# Antibody replacements against a MoaD-related domain

The target was a bacterial molybdopterin cofactor biosynthesis MoaD-related C-terminal domain-containing protein.

Target sequence: MKRLELRNVPAKLIRGYLVSEFGGGEQPDGSVEGEGWVVRFEDGEPVRFGPHTVVPVLFVEIEGSEAGRATAFVIRRSLRGGG

Starting antibody Fv, numbered sequentially along each chain: VH: EVQLVESGGGLVQPGGSLRLSCAASGYTFLAYRMNWVRQAPGKGLEWVGWIDPATGGTTYAADFKRRFTFSLDTSKSTAYLQMNSLRAEDTAVYYCAKALFPYIISNPAMDVWGQGTLVTVSS VL: DIQMTQSPSSLSASVGDRVTITCSASQDIDLWINWYQQKPGKAPKVLIYFNLFLQSGVPSRFSGSGSGTDFTLTISSLQPEDFATYYCQQTDSSSRTFGQGTKVEIK

Predicted complex (target, then binder):
């Protein structure tokens, strides 16, 4: 199981990409499952960028025989304009 | 243009101390972890650690944990590497390197490196 | 710490050759490997990250393959500017270990 820490990326955005672009089906608990992979989401403690800016933290847990490819997809889609 | 410039290298005696600087420009300093990597003459790359400018959190490779300290001056977009109790084995070119991804702090590559600064520890 | 073993330590090749460099991890690192190129007197340059992604501006003759413990960097047709030292790096653990490097020299 791999655990990613993403900042300023909402779970609904990643969930949407997994469903629309990676063959996933959203589950009642908010996880997304596909052929050989499961992605789960957990909110973390926000990170402060100085006195007026707070950035949400999202943990993304990925498992299954295809977890590596699902992880690569999540990493790529969580980029905001490249990098 | 994203740019990193190391400075502060030089000749120091064993047991001495030295502070390296890494001045960053051309990107949002707080959004990316800053890595330190060294390379002894004629040898390979060795990861020293990183600092998260947003939180001040640090991770050190085990061999450096007690003797090396990372810090920041965010108002100057500058990272520092304080080296204490230096040994001959610490002789190397020291690089700072920006993590590739903003906001993805797990497992980033390093896409922009400084030119390096040479530290020589010799009597 | 995860150890990364690169091979060969050096090789000689001609322009146009297909070159392969391998890197073996001491434990399963899935796809958490990067590849860097370093020319003499210069800082390293990332070529491939997370095994699957070619960095912007890197020619398509470079590719990464493998998973788990065994990984390969391939240069499909060696060019004069590709004579350099190449490093793999694992990022599956907090130690973020490099391989020892592979020097590619002109034959």
């Amino acid at each position: 199981m791999k655990r990613l820490e993403l900042r300023n990326v909402p779970a609904k955005l990643i969930r949407g990409y997994l469903v629309s672009e990676f063959g996933g089906g959203e589950q009642p608990d908010g996880s997304v499952e596909g052929e050989g992979w499961v992605v789960r989401f957990e909110d973390g403690e926000p990170v402060r960028f100085g006195p007026h800016t707070v950035v949400p933290v999202l943990f993304v847990e990925i498992e299954g025989s295809e977890a590596g490819r699902a992880t690569a997809f999540v990493i790529r889609r969580s980029l905001r304009g490249g990098g | 243009e994203v740019q990193l410039v190391e400075s502060g290298g030089g000749l120091v005696q064993p047991g001495g101390s030295l502070r390296l600087s890494c001045a960053a420009s051309g990107y949002t300093f707080l959004a990316y972890r800053m890595n330190w990597v060294r390379q002894a003459p004629g040898k390979g790359l060795e990861w020293v650690g990183w600092i998260d400018p947003a939180t001040g959190g640090t991770t050190y490779a085990a061999d450096f944990k007690r003797r090396f300290t990372f810090s920041l001056d965010t108002s100057k977009s500058t990272a520092y590497l304080q080296m204490n109790s230096l040994r001959a084995e610490d002789t190397a070119v020291y690089y700072c390197a920006k993590a590739l991804f903003p906001y993805i702090i797990s497992n980033p590559a390093m896409d922009v490196w400084g030119q390096g600064t040479l530290v020589t520890v010799s009597s | 710490d995860i150890q990364m073993t690169q091979s060969p330590s050096s090789l000689s090749a001609s322009v146009g050759d297909r070159v392969t460099i391998t890197c073996s991890a001491s434990q399963d690192i899935d796809l958490w490997i990067n590849w860097y190129q370093q020319k003499p007197g210069k800082a390293p340059k990332v070529l491939i990250y997370f095994n699957l992604f070619l960095q912007s501006g890197v020619p398509s003759r470079f590719s990464g393959s493998g998973s788990g413990t065994d990984f390969t960097l391939t240069i499909s047709s060696l060019q004069p500017e590709d004579f350099a030292t190449y490093y793999c790096q694992q990022t599956d653990s907090s130690s973020r270990t490099f391989g020892q490097g592979t020097k590619v020299e002109i034959k």

All structures and binding outcomes here were computed, and none was checked by experiment.

## Heavy-chain Asn107Gly

Asn107, in CDR-H3, had no steady contact with the target. With glycine there, predicted binding was weaker than for the starting design, which remained the running best. The variant had no reliable binding pose, perhaps because glycine made the loop too flexible.

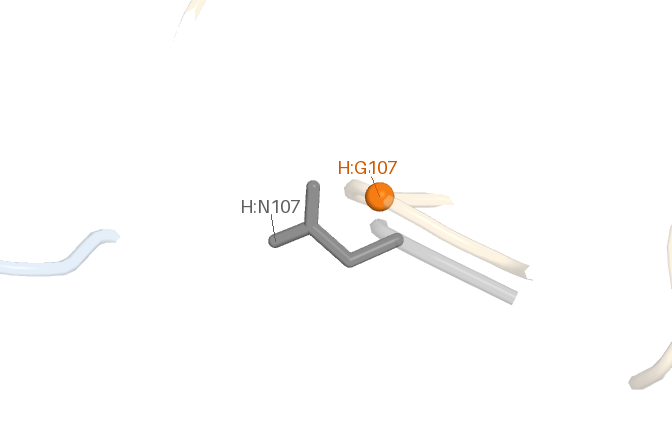
Heavy-chain Asn107Gly, with the old side chain gray and the new orange; target residues, blue in these close-ups, are too distant to appear. Here and below, any dashes link polar atoms that lie close in one sampled model; the description keeps to bonds found in a majority of the models.

## Heavy-chain Phe101Asp and light-chain Phe50Trp

Phe101 in CDR-H3 rested on target Leu79, and Phe50 in CDR-L2 covered the target's helical Thr71, Ala72 and Ile75. Replacing both was predicted to destabilize the complex. No dependable pose emerged, and the effects of the added charge and the larger ring could not be separated.

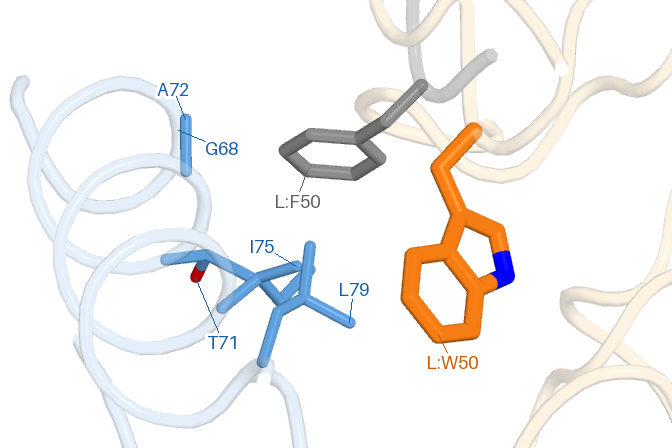
Light-chain Phe50Trp with target Gly68, Thr71, Ala72, Ile75 and Leu79.

## Heavy-chain Tyr103Phe

Tyr103 in CDR-H3 made a backbone-to-backbone hydrogen bond with target Arg7 and lay against Arg7, Asn8 and Phe49. Removing its hydroxyl left predicted affinity about the same, so tyrosine stayed. Phenylalanine kept the bond but leaned on target Ser78 and Leu79, suggesting that the hydroxyl was dispensable.

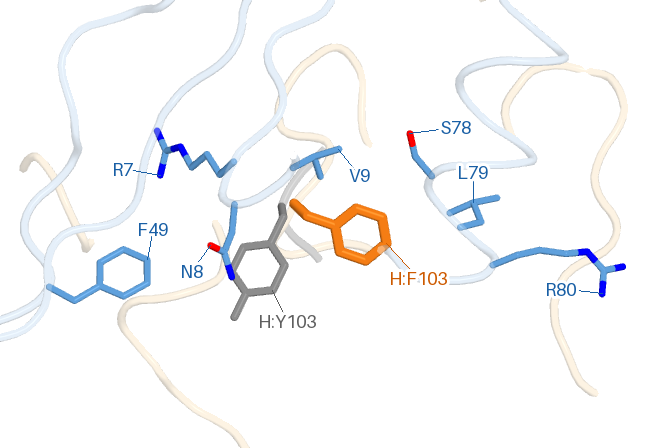
Heavy-chain Tyr103Phe with target Arg7, Asn8, Phe49, Ser78 and Leu79.

## Heavy-chain Ala54Tyr

Ala54 in CDR-H2 sat against Phe49 on a target strand. Predicted affinity fell sharply with tyrosine. The antibody could not be placed with confidence; a space that suited a methyl group may have been too tight for a ring.

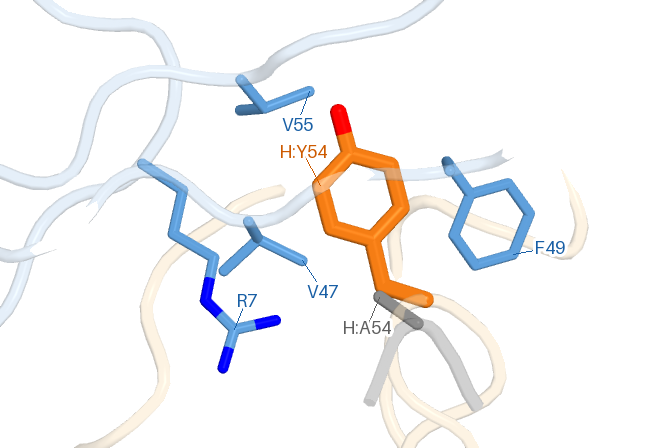
Heavy-chain Ala54Tyr with target Arg7, Val47, Phe49 and Val55.

## Heavy-chain Ala54Leu and Tyr103Ile

This variant changed two residues touching target Phe49, including the tyrosine bonded to target Arg7. Predicted binding was much weaker, and the pose was uncertain. Crowding at position 54 would fit the previous result, but losing the ring at 103 could also have mattered.

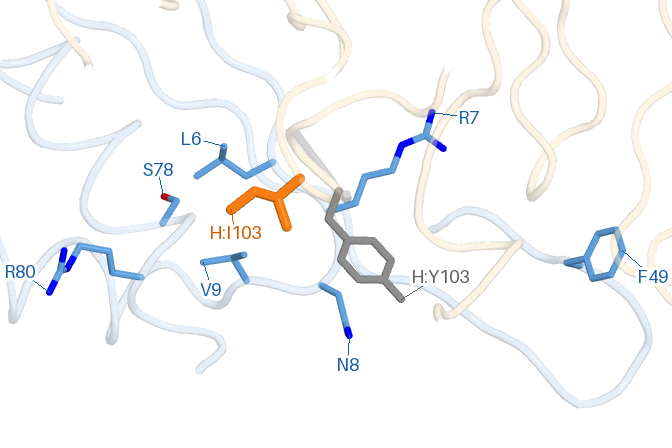
Heavy-chain Tyr103Ile with target Arg7, Asn8, Phe49 and neighbors.

## Heavy-chain Asp52Gly

Asp52 in CDR-H2 formed a salt bridge with target Arg7. Glycine was predicted to destabilize the complex greatly. No convincing pose remained, plausibly because the arginine had lost its charged partner.

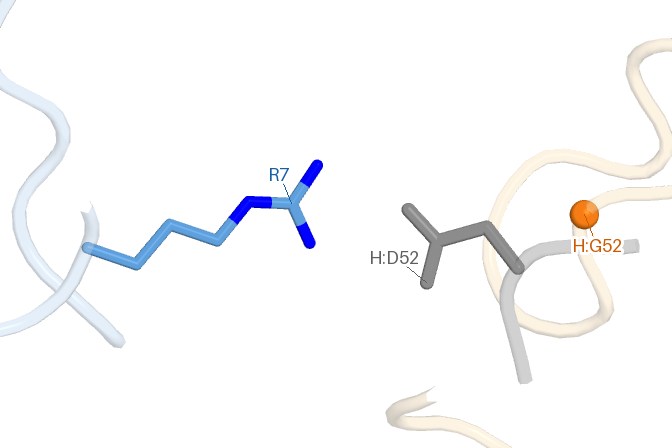
Heavy-chain Asp52Gly with target Arg7.

## Heavy-chain Asp52Glu

Glutamate lengthened the acid facing target Arg7 by one carbon. Predicted affinity fell, and the pose was again unreliable. The drop was smaller than with glycine, suggesting that both charge and reach mattered.

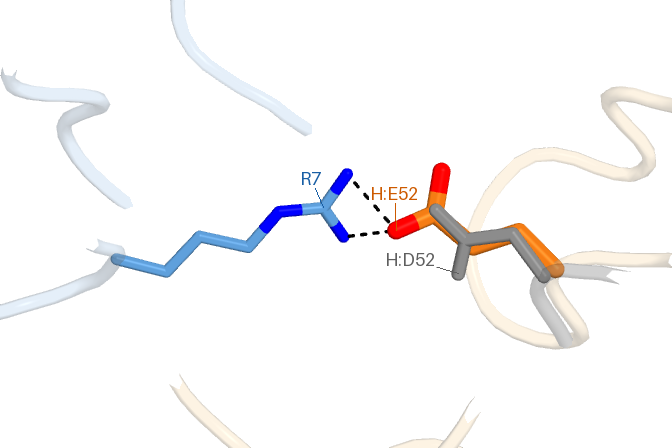
Heavy-chain Asp52Glu with target Arg7.

## Light-chain Phe53Glu

Phe53 in CDR-L2 lay across the target's helical Ala72 and Arg76. Glutamate made predicted binding far weaker and left the binding mode unresolved. Although an acid can pair with arginine, this spot seemed to favor a broad nonpolar face.

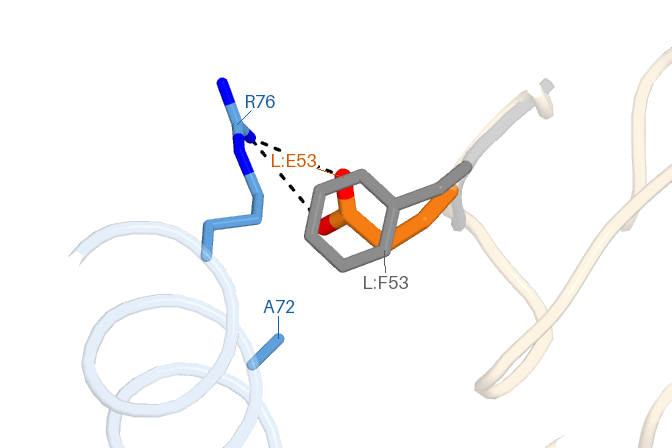
Light-chain Phe53Glu with target Ala72 and Arg76.

## Heavy-chain Pro108Leu

Pro108 in CDR-H3 made no lasting target contact. Leucine was predicted to stabilize the complex, and this variant became the running best. The new side chain reached target Ile75, and that hydrophobic contact apparently outweighed the loss of packing between heavy-chain Ile104 and target Leu79, and between heavy-chain Ser106 and target Leu4.

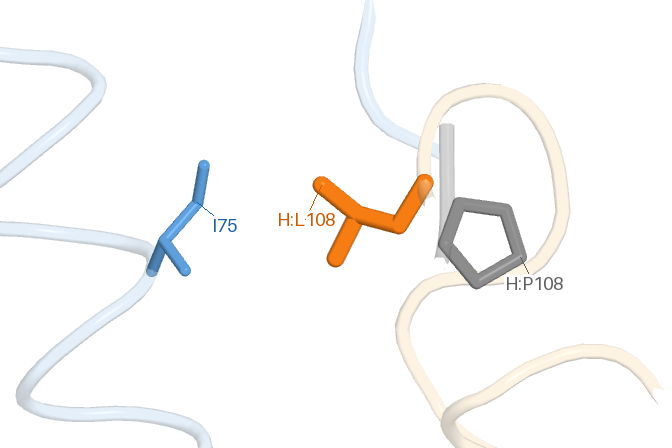
Heavy-chain Pro108Leu with target Ile75.

## Heavy-chain Ser106Leu

In the running best, Ser106 of CDR-H3 only grazed target Arg3 and Glu5. Predicted binding was weaker with leucine, which merely brushed target Lys2 and Arg3. Heavy-chain Tyr103 and Ile105 lost their backbone bonds to target Arg7 and Glu5, and Tyr103 took over from heavy-chain Ile104 against target Leu6. The extra bulk probably pried the loop off the target strand.

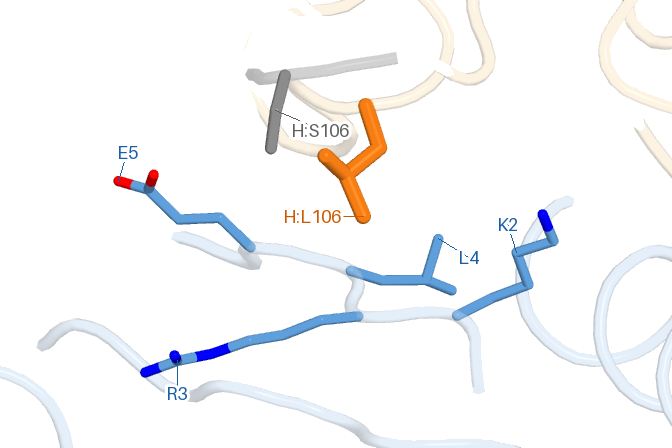
Heavy-chain Ser106Leu with target Lys2, Arg3, Leu4 and Glu5.

## Heavy-chain Ile105Trp and Asn107Trp

Ile105 shared a backbone hydrogen bond with target Glu5 and touched Glu5 and Arg7, while Asn107 skimmed target Lys2. With both tryptophans, predicted affinity fell below the running best. Trp107 reached target Leu4, but Trp105 lost the bond and hardly met Glu5. Together, the rings may have disturbed the pairing with the strand.

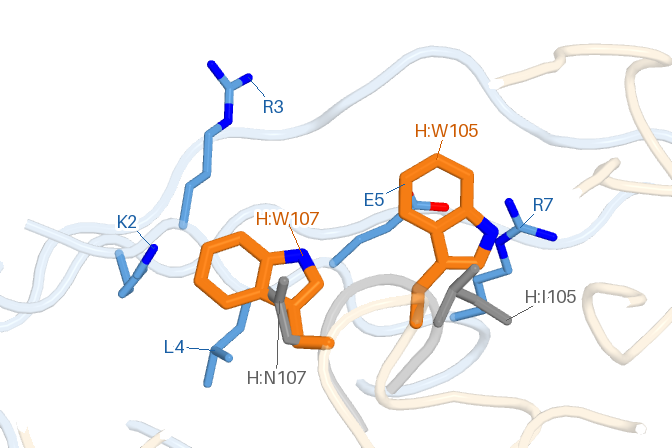
Heavy-chain Ile105Trp and Asn107Trp with target Lys2, Arg3, Leu4, Glu5 and Arg7.

## Heavy-chain Phe101Ser

Phe101 still rested on target Leu79. With serine, predicted binding was much stronger, making this the running best. Serine scarcely touched Leu79, but heavy-chain Ile104 and the light-chain framework residue Tyr49 now did, and light-chain Trp32 reached target Ile75. A backbone hydrogen bond between light-chain Asp92 and target Lys2 disappeared. Removing the ring likely let neighboring residues settle against the helix.

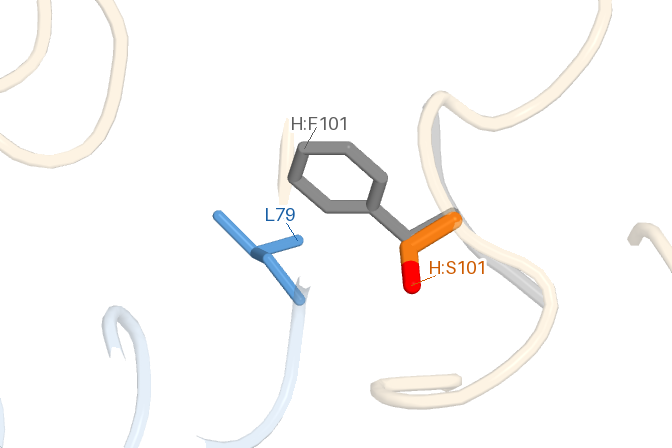
Heavy-chain Phe101Ser with target Leu79.

## Heavy-chain Ile105Val and Asn107Pro

Ile105 still touched target Glu5 and Arg7, while Asn107 had no consistent partner. Predicted affinity rose with the pair, and both were carried into the running best.

Valine kept the packing and the backbone bond to Glu5, proline made no steady contact, and heavy-chain Ser106 returned to target Leu4. Heavy-chain Arg33 lost a salt bridge to target Glu5, heavy-chain Tyr103 left target Val9, and light-chain Trp32 left target Ile75. The contacts did not clearly explain the gain. Proline may have stiffened the loop, but neither replacement was tested alone.

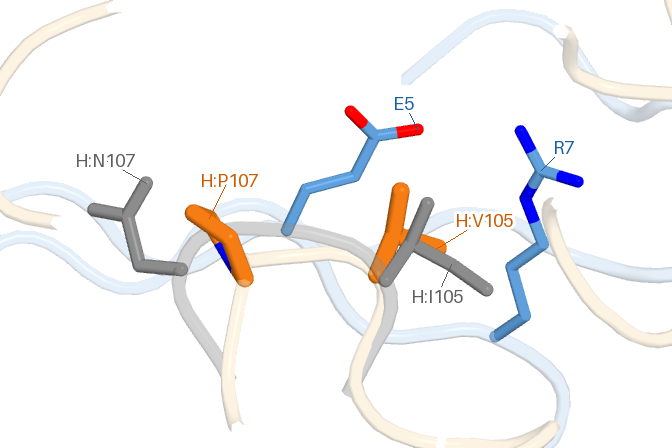
Heavy-chain Ile105Val and Asn107Pro with target Glu5 and Arg7.

## Light-chain Phe50Gly

Phe50 continued to cover target Thr71, Ala72 and Ile75. Glycine was predicted to destabilize the complex severely, and it made no lasting contact. Light-chain Trp32 picked up Thr71 and Ile75, and heavy-chain Tyr103 regained target Val9. However, heavy-chain Leu108 left Ile75, and heavy-chain Ser106 lost target Leu4 and its hydrogen bond to the target Glu5 backbone. The ring seemed to support contacts beyond its own.

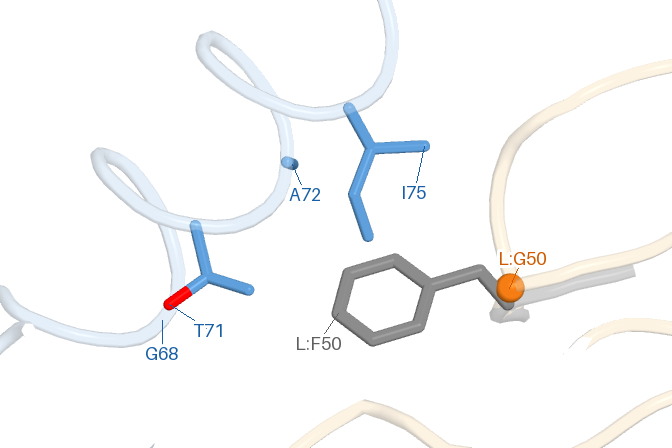
Light-chain Phe50Gly with target Gly68, Thr71, Ala72 and Ile75.

## Heavy-chain Ala31Tyr and light-chain Phe50Leu

Ala31 in CDR-H1 touched target Phe49, and light-chain Phe50 spanned the same helical patch as before. Predicted binding was far weaker than for the running best. Tyr31 still met Phe49, but Leu50 held only target Ile75. Heavy-chain Tyr103 gained target Val9, while heavy-chain Ser106 lost target Leu4. Reduced helix coverage would fit the glycine result, though the tyrosine may have contributed.

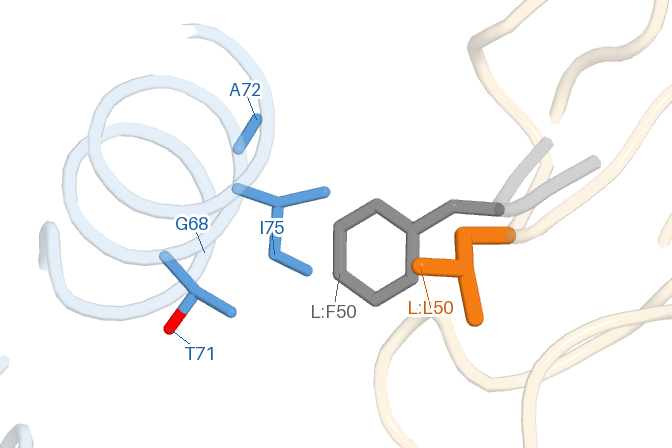
Light-chain Phe50Leu with target Gly68, Thr71, Ala72 and Ile75.

## The resulting design

The best design carried heavy-chain Phe101Ser, Ile105Val, Asn107Pro and Pro108Leu. Its interface was modelled with confidence, and its predicted binding was much stronger than at the start.

Final sequences: VH: EVQLVESGGGLVQPGGSLRLSCAASGYTFLAYRMNWVRQAPGKGLEWVGWIDPATGGTTYAADFKRRFTFSLDTSKSTAYLQMNSLRAEDTAVYYCAKALSPYIVSPLAMDVWGQGTLVTVSS VL: DIQMTQSPSSLSASVGDRVTITCSASQDIDLWINWYQQKPGKAPKVLIYFNLFLQSGVPSRFSGSGSGTDFTLTISSLQPEDFATYYCQQTDSSSRTFGQGTKVEIK

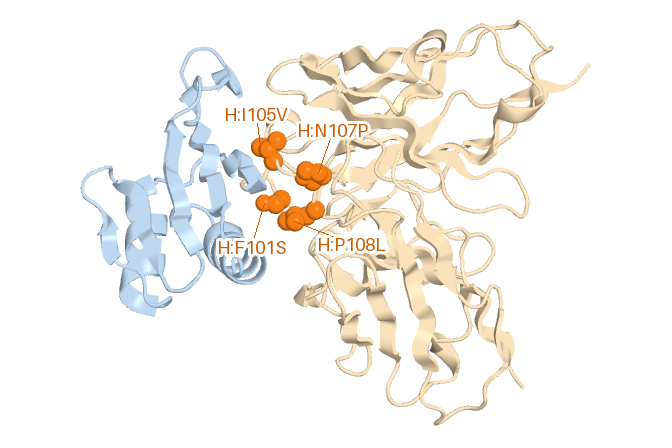
The final complex, with the target pale blue, the antibody pale orange and the changed side chains as orange spheres.

## What this target wants

Along the target strand from Leu4 to Arg7, the predictions favored a closely paired CDR-H3. Heavy-chain Tyr103 or Phe103 and a branched residue at 105 supplied backbone hydrogen bonds, beside a small serine at 106. Valine at 105 with proline at 107 was favored as a pair. Target Arg7 was best matched by the short acid of heavy-chain Asp52, and target Phe49 by a small alanine at heavy-chain 54. Light-chain Asp92 paired with target Lys2, though it was never varied.

On the target helix from Thr71 to Leu79, the predictions favored nonpolar cover: light-chain Phe50 and Phe53, with heavy-chain Ile104 and Leu108. A small serine at heavy-chain 101 appeared to leave room for that packing.

They disfavored bulk at heavy-chain 54 and 106, tryptophans at 105 and 107 together, glycine at 107, and removing or lengthening the acid at 52. In the light chain, they argued against stripping the ring from position 50 or trading the one at 53 for an acid.